# A nanobody against a Sphingomonadaceae DUF4262 protein

The target was a DUF4262 domain-containing protein from Sphingomonadaceae.

Target sequence, possibly one domain of the protein: MMHSDFENWLCDTVDTVGWAVLSVAPRTDSNDPEEWFSYSIGLTKTFGWPEFICFGLTTETRCHMINDAVEECRRKERAPEAGFRLSEVLNGYDTLLAEGSSIPDSYFGSAEWFARQSNIELPIKRLQLLWPDADGYFPDDNRCAEGVRLEQTPLEKA

Starting nanobody, numbered sequentially rather than by an antibody scheme: QVQLQESGGGLVQAGGSLRVSCAASGRTLSGYTMAWFRQAPGKEREFLAAMSRSGSTDYGDSVRGRFTISRDYAKNSVDLQLDGLRPEDTAVYYCAATLLGPRFRKDYFYQYWGQGTQVTVSS

Predicted complex (target, then binder):
Amino acid sequence: MMHSDFENWLCDTVDTVGWAVLSVAPRTDSNDPEEWFSYSIGLTKTFGWPEFICFGLTTETRCHMINDAVEECRRKERAPEAGFRLSEVLNGYDTLLAEGSSIPDSYFGSAEWFARQSNIELPIKRLQLLWPDADGYFPDDNRCAEGVRLEQTPLEKA
Amino acid sequence: QVQLQESGGGLVQAGGSLRVSCAASGRTLSGYTMAWFRQAPGKEREFLAAMSRSGSTDYGDSVRGRFTISRDYAKNSVDLQLDGLRPEDTAVYYCAATLLGPRFRKDYFYQYWGQGTQVTVSS
């Protein structure tokens, strides 16, 4: 069976590194790369953990944040769950892992493909990695700055 | 879409001063940290100064005391006053914006960028 170059890269990366991070443009006509999102693939296979998804900021920042969040959870030796505050992801601020089950499955196409190759049960378990506004409020708080909250809300319509 | 446009660059003698300005158009950036970076040929992009939406500032070590950032929220603009200029300050000066705070100095934290304005300091 032939896999695409991307699929081969994904499998190789998870096997050698432990997980991959994929950055994806949303299903809109926008060319603004700041509307992209990033998510992990392989945390479930490697650690038995939910995958992480992050919205907003820049692609490089989201990739650093996801990688640093994984490394902090590894150091703490505890499976990540909703409500975890992570202090080693953004200097001077906590980040927050939040429940991600309401995020549509369509966001996770390559993670679903990988899960099928790895006999991992669907739907993909996932957490959203939240970043706060300048005052430390997260998007689930009404005090959070509107721009920060809107950038972390999955795109649903225009 | 957000557009950032720098102006005010030019040629100046060593010891002189310039003021570079950045105007934002499209979306308001009132909730954003605004910052200045520079890049000389063959060098990495260098953080100079940032100001948060609340007026909190941070300055790069090489320019602290010489450069001053200021912001006009009504005009949706940010300026950098460049004093005591030296030939090594010659660079393209960039305006940038992020929703993170001013202590995040790396260029990859910044979501929007201008085209840059050239500042040349003659000896």
């Amino acid at each position: 069976m032939m896999h695409s170059d991307f699929e081969n890269w994904l499998c190789d990366t998870v096997d050698t590194v432990g997980w991959a991070v994929l950055s994806v443009a949303p299903r809109t006509d926008s060319n603004d790369p700041e509307e992209w999102f990033s998510y992990s693939i392989g945390l479930t296979k490697t650690f038995g953990w939910p995958e992480f998804i992050c919205f907003g900021l820049t692609t490089e920042t989201r990739c650093h944040m996801i990688n640093d969040a994984v490394e902090e959870c590894r150091r703490k030796e505890r499976a990540p769950e909703a409500g975890f505050r992570l202090s080693e992801v953004l200097n001077g601020y906590d980040t927050l892992l939040a429940e991600g089950s309401s995020i549509p499955d369509s966001y996770f196409g390559s993670a679903e493909w990988f899960a099928r190759q790895s006999n991992i049960e669907l739907p993909i378990k996932r957490l959203q990695l939240l970043w706060p506004d300048a005052d430390g409020y997260f998007p689930d708080d009404n005090r959070c700055a509107e721009g920060v909250r809107l950038e972390q809300t999955p795109l649903e319509k225009a | 879409q957000v557009q950032l446009q720098e102006s005010g660059g030019g040629l100046v003698q060593a010891g002189g001063s310039l003021r570079v300005s950045c105007a934002a158009s499209g979306r308001t950036l009132s909730g954003y940290t605004m910052a200045w970076f520079r890049q000389a040929p063959g060098k990495e992009r260098e953080f100079l100064a940032a100001m948060s939406r609340s007026g909190s500032t941070d300055y790069g070590d090489s320019v602290r005391g010489r450069f001053t950032i200021s912001r006009d929220y009504a005009k949706n603009s940010v300026d950098l006053q460049l004093d005591g200029l030296r030939p090594e300050d010659t660079a393209v000066y960039y305006c940038a914006a992020t929703l993170l705070g001013p202590r995040f100095r790396k260029d990859y934290f910044y979501q929007y960028w201008g085209q840059g304005t050239q500042v040349t300091v003659s000896s």

Every structure and binding effect described here was predicted by computer, and none was measured.

## The binder's CDR2 and CDR3 contacts

In round 1, with R53W+L99Y+Y110D included, the binder was predicted to fall far short of the starting design, the first incumbent. The binder's R53, in CDR2, had formed a salt bridge with the target's D135. In CDR3, L99 had rested against the target's W131, V148 and E151, and Y110 had grazed the target's T58. The variant could not be placed reliably, so its new contacts were unknown. Losing a charge pair, enlarging a packed side chain and adding an acid near an acidic surface were all plausible costs, and this round could not separate them.

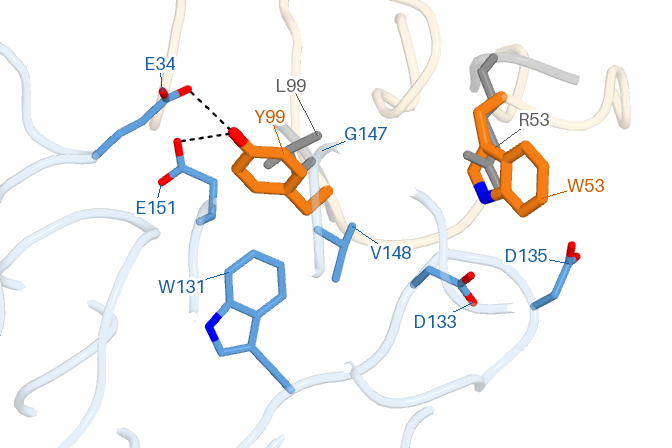
L99Y and R53W are shown near the target's W131, D133, D135, V148 and E151, with old side chains in gray, new ones in orange and target residues in blue. Throughout, dashed lines are the polar contacts of just the one model drawn; the text goes by what most predictions agree on, which may be fewer bonds.

Round 2 altered the binder by Y108K, and its predicted grip loosened greatly. Y108, in CDR3, had hydrogen-bonded through its backbone to the target's T58 and T61 while packing against the target's E60 and H64. No dependable pose emerged with lysine. Although lysine has the same backbone groups and could in principle pair with E60, it lacks a broad, flat face. The ring may have been what seated this stretch of the loop against the target's helix.

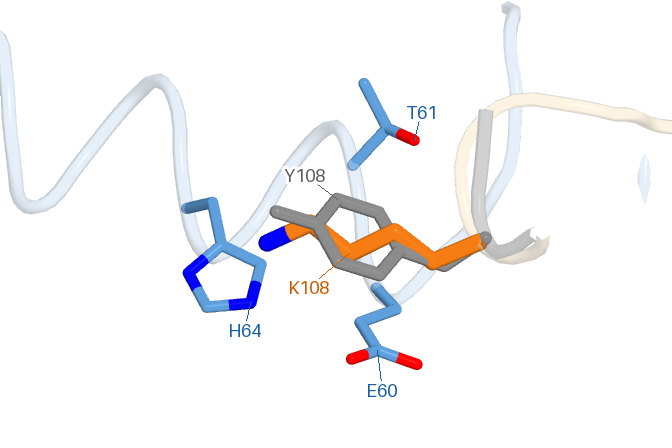
Y108K is laid onto the earlier design's pose beside the target's E60, T61 and H64.

Swapping in Q111L in round 3 left a much weaker predicted binder. Q111, also in CDR3, had lain against the target's E34, L57 and T58 and made a hydrogen bond to the target's E151. The leucine variant had no trustworthy placement. Leucine's side chain cannot donate a hydrogen bond, and a purely hydrocarbon tip was probably a poor neighbor for the target's glutamates.

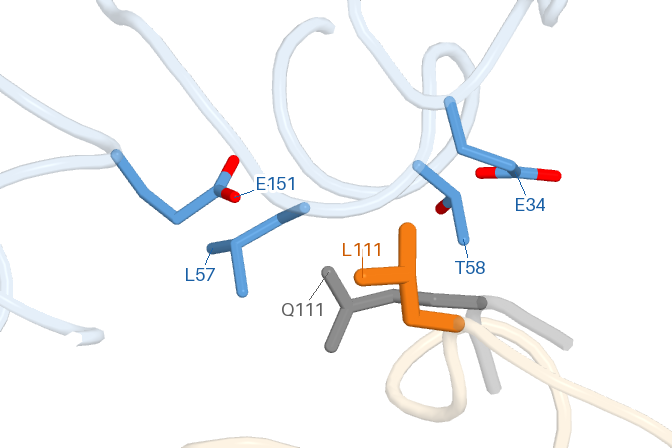
Q111L is shown with the target's E34, L57, T58 and E151.

Introduced in round 4, Y110F was a setback for predicted binding. The binder's Y110 had only brushed the target's T58, yet removing its hydroxyl left the complex without a convincing pose. So light a contact did not explain the loss. The tyrosine may have helped shape CDR3 itself.

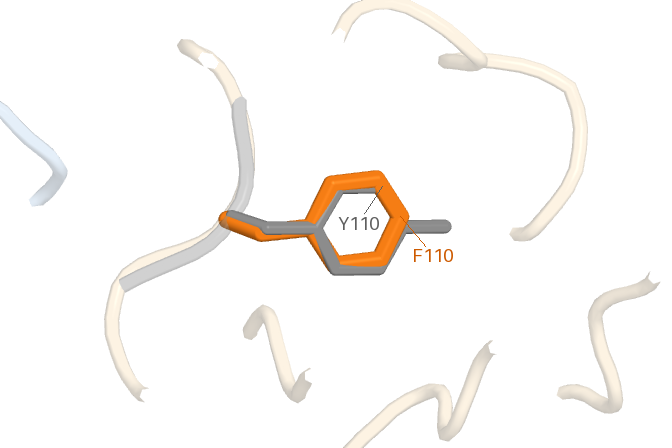
Y110F is shown on the binder, with no target residue close enough to be drawn.

With R103L+Y108R+Y112H in place in round 5, the binder was expected to underperform the incumbent by a wide margin. Of these CDR3 residues, R103 had skimmed the target's G92 and Y93, Y108 had held the target's T58, E60, T61 and H64, and Y112 had leaned on the target's E34. The variant's position on the target was uncertain. Trading the ring at 108 for a flexible, basic chain echoed round 2, but the other swaps could also have contributed.

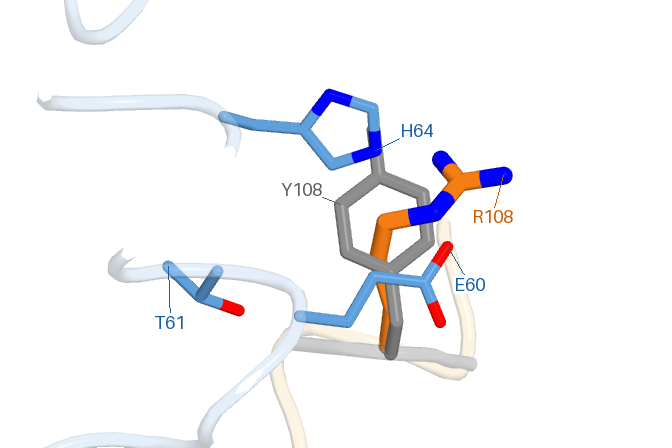
Y108R is superimposed on the earlier design's pose near the target's E60, T61 and H64.

Round 6 changed the binder by L99F alone, and its modelled hold became far weaker. The leucine had fitted against the target's W131, V148 and E151, whereas the phenylalanine variant gave no reliable complex. Both side chains are hydrophobic, so shape was the likelier problem: a rigid ring may not have settled where the smaller, branched leucine did.

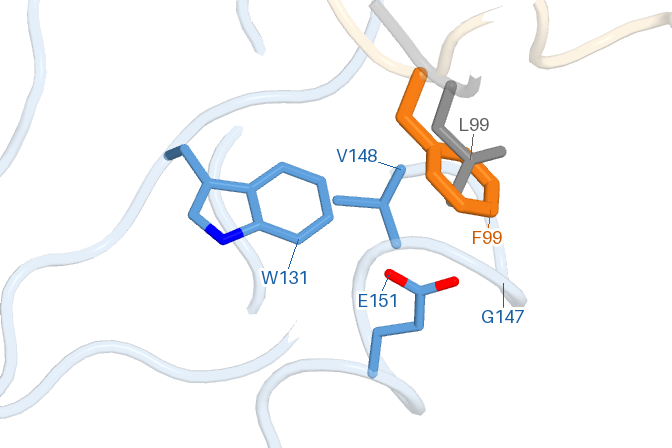
L99F is shown beside the target's W131, G147, V148 and E151.

Swapping in F104N in round 7 produced a far poorer binder in the prediction. F104, in CDR3, had lain across the target's loop at L90, N91 and Y93. With asparagine there, no binding arrangement could be trusted. In this background, the smaller polar side chain apparently could not make up for the lost aromatic packing.

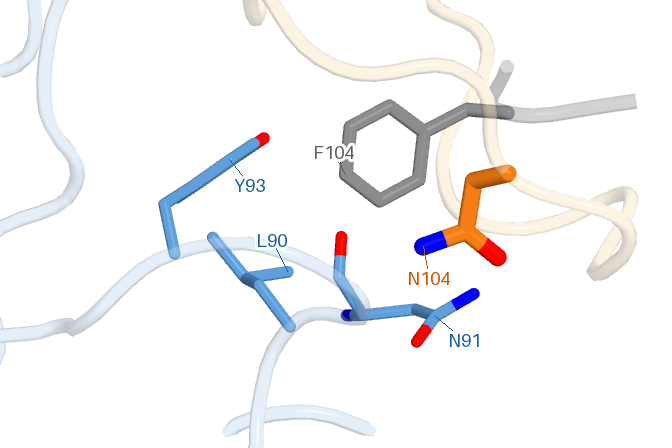
F104N is shown with the target's L90, N91 and Y93.

In round 8, R103Y+Y108K+Y110S was a major setback for computed binding. The binder's R103 and Y110 had made only glancing contacts, with the target's G92 and Y93 and with its T58 respectively, while Y108 had sat firmly on the helix bearing the target's E60, T61 and H64. The variant again lacked a credible pose. Y108K had been very costly by itself, and the accompanying swaps did not rescue it.

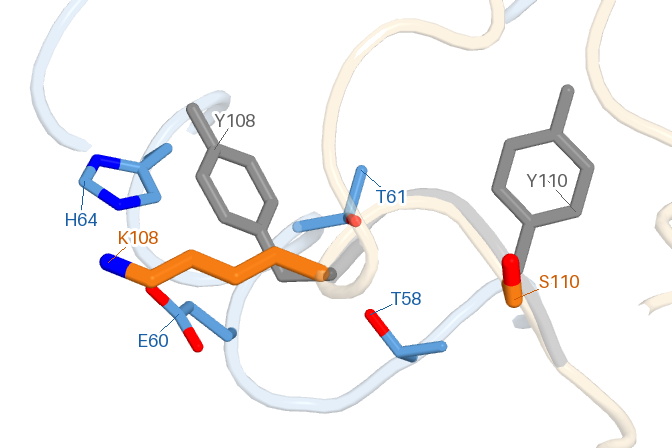
Y108K and Y110S are laid onto the earlier design's pose near the target's T58, E60, T61 and H64.

## The surface around the target's E34, W131 and E151

With Q111K included in round 9, the binder was predicted to outbind the incumbent. The glutamine's hydrogen bond to the target's E151 became a salt bridge. Lysine still packed against the target's E34 and added a hydrogen bond to its backbone, although the packing on the target's L57 and T58 dropped away. Set beside Q111L, this suggested that the site rewarded a hydrogen-bond donor, and a positively charged one more than a neutral one. The variant became the incumbent, and K111 was carried forward.

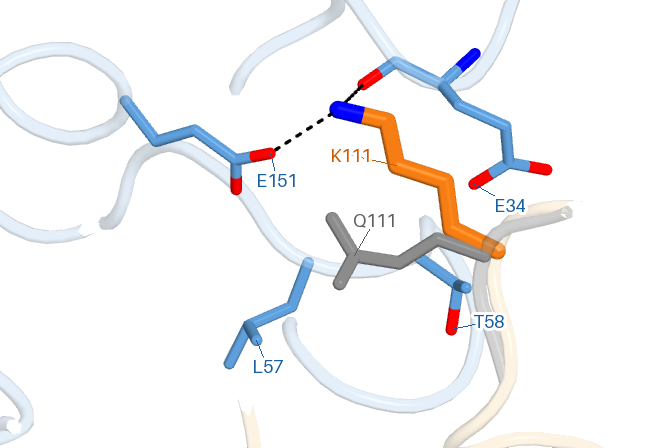
Q111K is shown among the target's E34, L57, T58 and E151.

Round 10 applied L99F to this new incumbent, and the predicted grip loosened. This time the variant could be placed: phenylalanine kept the leucine's contacts with the target's W131, V148 and E151 and also reached the target's G147. The contacts alone did not explain the decline. With the same swap losing in two backgrounds, the ring seemed a poorer fit even though it touched more of the target.

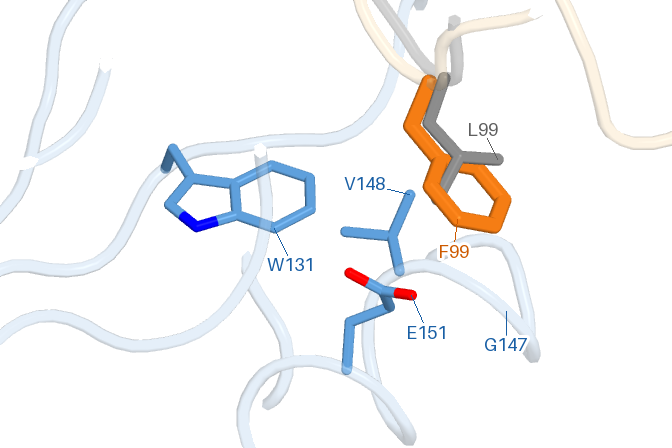
L99F is shown against the target's W131, G147, V148 and E151.

Swapping in L99F+R103L+Y108R in round 11 left the binder much weaker by prediction. In the incumbent, L99 had packed on the target's W131, V148 and E151, R103 had grazed the target's G92 and Y93, and Y108 had gripped the target's T58, E60, T61 and H64. No reliable pose remained to compare with these. The set combined a swap already unfavorable alone with another basic replacement of the ring at 108, so the blame could not be assigned to one position.

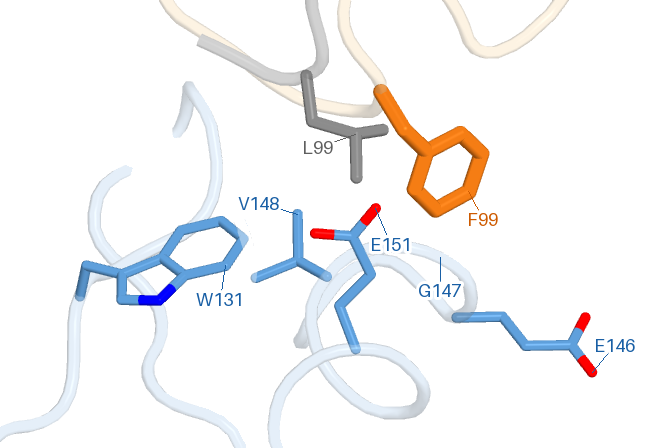
L99F is overlaid on the earlier design's pose near the target's W131, E146, G147, V148 and E151.

## The target's L90–Y93 loop and the T58–H64 stretch

Introduced in round 12, R103Q was an improvement for predicted binding. The binder's arginine had just reached the target's G92 and Y93, and glutamine touched the target's N91 and Y93 just as lightly. That small shift did not account for the gain. Arginine had no salt bridge to lose here, and a shorter, neutral, polar side chain may simply have been easier to accommodate beside this uncharged loop. Q103 joined K111 in the incumbent.

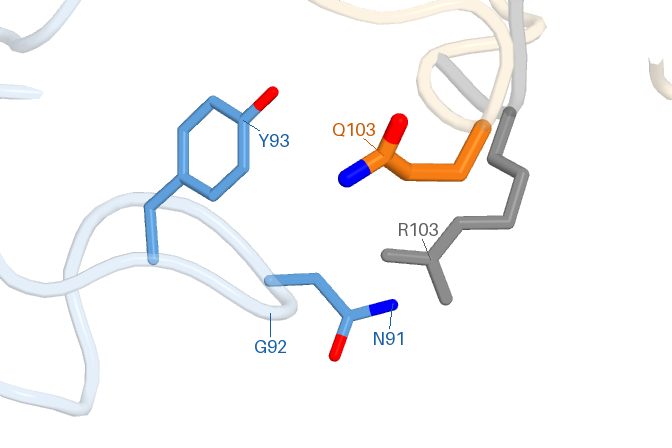
R103Q is shown beside the target's N91, G92 and Y93.

With F104R in place in round 13, the binder was computed to trail the incumbent badly. Arginine hydrogen-bonded to the backbone of the target's N91 but gave up phenylalanine's packing on the target's L90, N91 and Y93. Elsewhere, the binder's P102 met the target's Y93, and its Y112 hydrogen-bonded to the target's E151. The binder's R53 came to rest on the target's A134 but lost a salt bridge that the incumbent made with the target's D133. These distant changes suggested that the whole binder had shifted, and that the new contacts did not repay those lost.

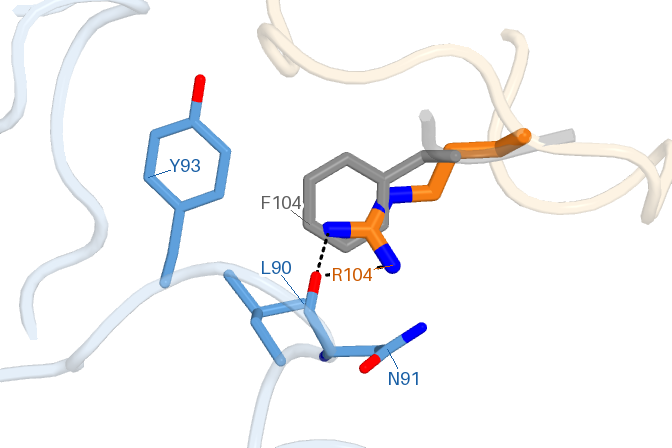
F104R is shown with the target's L90, N91 and Y93.

Round 14 altered the binder by G31D+L99M+Y108F, and its expected hold weakened. In CDR1, where glycine had made no steady contact, D31 hydrogen-bonded to the backbone of the target's G147. M99 matched the leucine's contacts with the target's W131, G147, V148 and E151. F108 kept the backbone bonds to the target's T58 and T61 and the packing on its E60 and H64, but no longer packed on T61.

The binder's Q1 also gained a hydrogen bond to the target's D32, and K111 touched the target's T58, while the bridge from R53 to the target's D133 was again lost. That loss, or the extra negative charge facing an acidic target, may have outweighed the gains, but no swap was isolated.

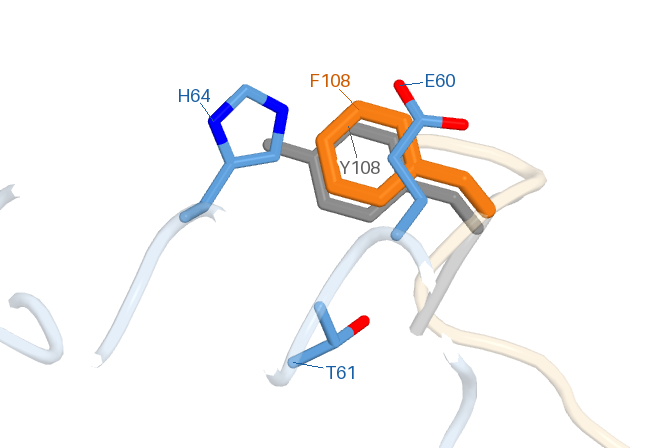
Y108F is shown against the target's E60, T61 and H64.

Swapping in Y110A in round 15 left a weaker predicted binder. Alanine grazed the target's T58 much as tyrosine had, so the contacts offered no explanation. Together with Y110F, the result pointed to an indirect role for the whole tyrosine, perhaps in supporting the conformation of CDR3.

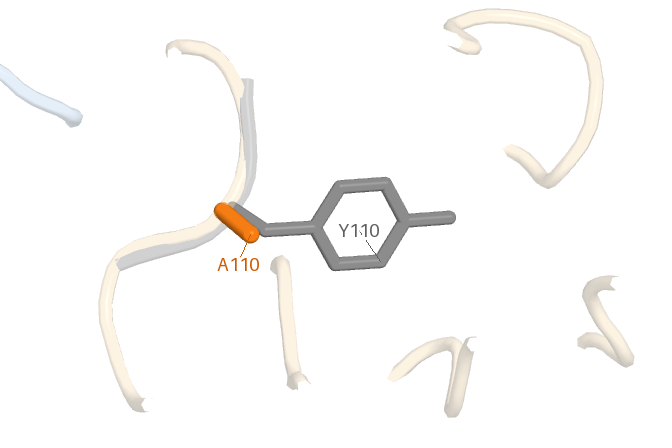
Y110A is shown on the binder, with no target residue near enough to appear.

In round 16, R53Y+F109P+Y112F was a severe setback for modelled binding. The binder's R53 had formed salt bridges with the target's D133 and D135, F109 had packed on the target's T61, and Y112 no longer had a steady partner. The variant could not be positioned with any certainty. Tyrosine could not replace the charge pairing, and proline may have distorted the backbone next to the hydrogen bonds made by residue 108. Neither idea was tested alone.

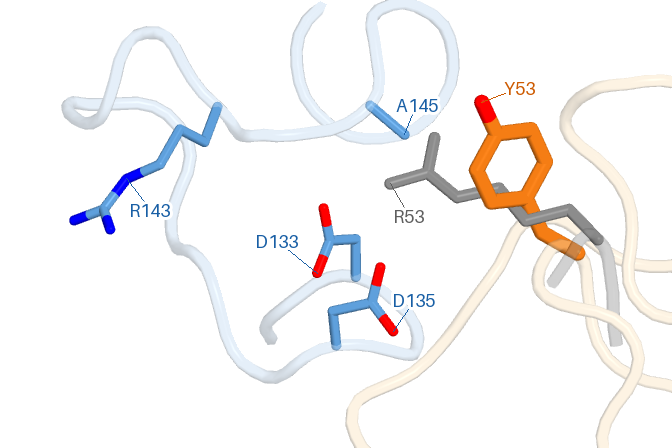
R53Y is laid onto the earlier design's pose near the target's D133, D135, R143 and A145.

With F104N+Y108F+F109N included in round 17, the binder was predicted to outbind the incumbent by a wide margin. N104 gave up the packing on the target's L90 and Y93, but stayed against the target's N91 and hydrogen-bonded to its backbone. F108 preserved all of the tyrosine's contacts with the target's T58, E60, T61 and H64. N109 replaced packing on the target's T61 with a hydrogen bond. Elsewhere, the binder's S54 bonded to the target's D135, L100 reached the target's L90, and Q103 settled against the target's N91.

F104N had been very unfavorable alone in the starting design, and Y108F had been part of a losing set, so context evidently mattered. One reading was that smaller polar residues let CDR3 reseat, with L100 taking over the contact on L90. No single swap could be credited, and all three were kept.

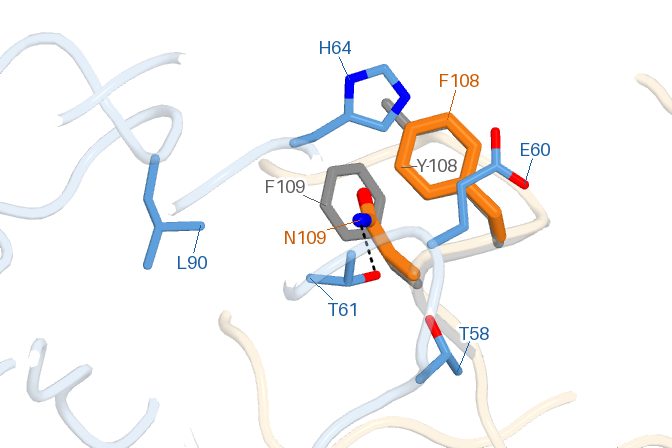
Y108F and F109N are shown near the target's T58, E60, T61, H64 and L90.

## The complex as a whole

The design from round 17 was the best overall. It carried R103Q+F104N+Y108F+F109N+Q111K, had a confidently modelled interface, and was predicted to bind far better than the start.

Final sequence: QVQLQESGGGLVQAGGSLRVSCAASGRTLSGYTMAWFRQAPGKEREFLAAMSRSGSTDYGDSVRGRFTISRDYAKNSVDLQLDGLRPEDTAVYYCAATLLGPQNRKDFNYKYWGQGTQVTVSS

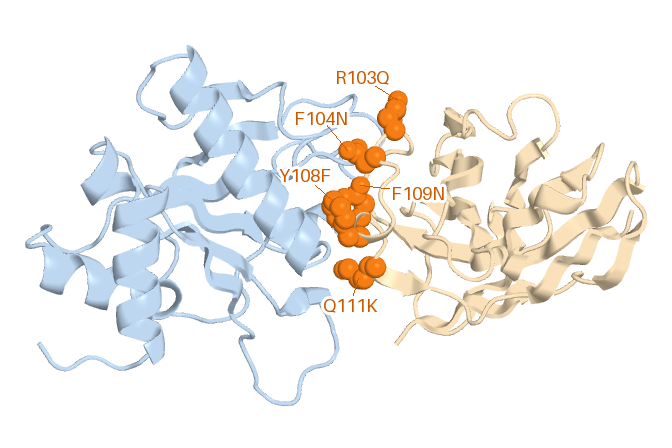
The final complex is shown with the target in pale blue, the binder in pale orange and the side chains that differ from the start as orange spheres.

## What the target wants from a binder

The predictions favored positive charge placed at the target's acidic sites. In the final model, the binder's K111 paired with the target's E151 while packing on its P33 and L57. The binder's R53 bridged the target's D133 and D135, supported by S54, and R27 in CDR1 paired with the target's D32 and E34. Of these positions, only 111 was tested alone.

Between those sites, the predictions favored leucine at binder position 99, against the target's W131 and V148, and an aromatic ring at 108, against the target's E60, T61 and H64, with its backbone bonded to T58 and T61. The binder's L100, never varied, covered the target's L57 and L90. Neutral amides suited the target's N91, Y93 and T61: glutamine at binder position 103, and asparagines at 104 and 109, though the asparagines were favored only together and alongside F108.

The predictions argued against phenylalanine at 99, arginine at 104, a basic chain at 108 and leucine at 111. They also disfavored making F104N alone in the starting design, and every variant that replaced R53 or Y110. That tyrosine was worth keeping even though it hardly met the target.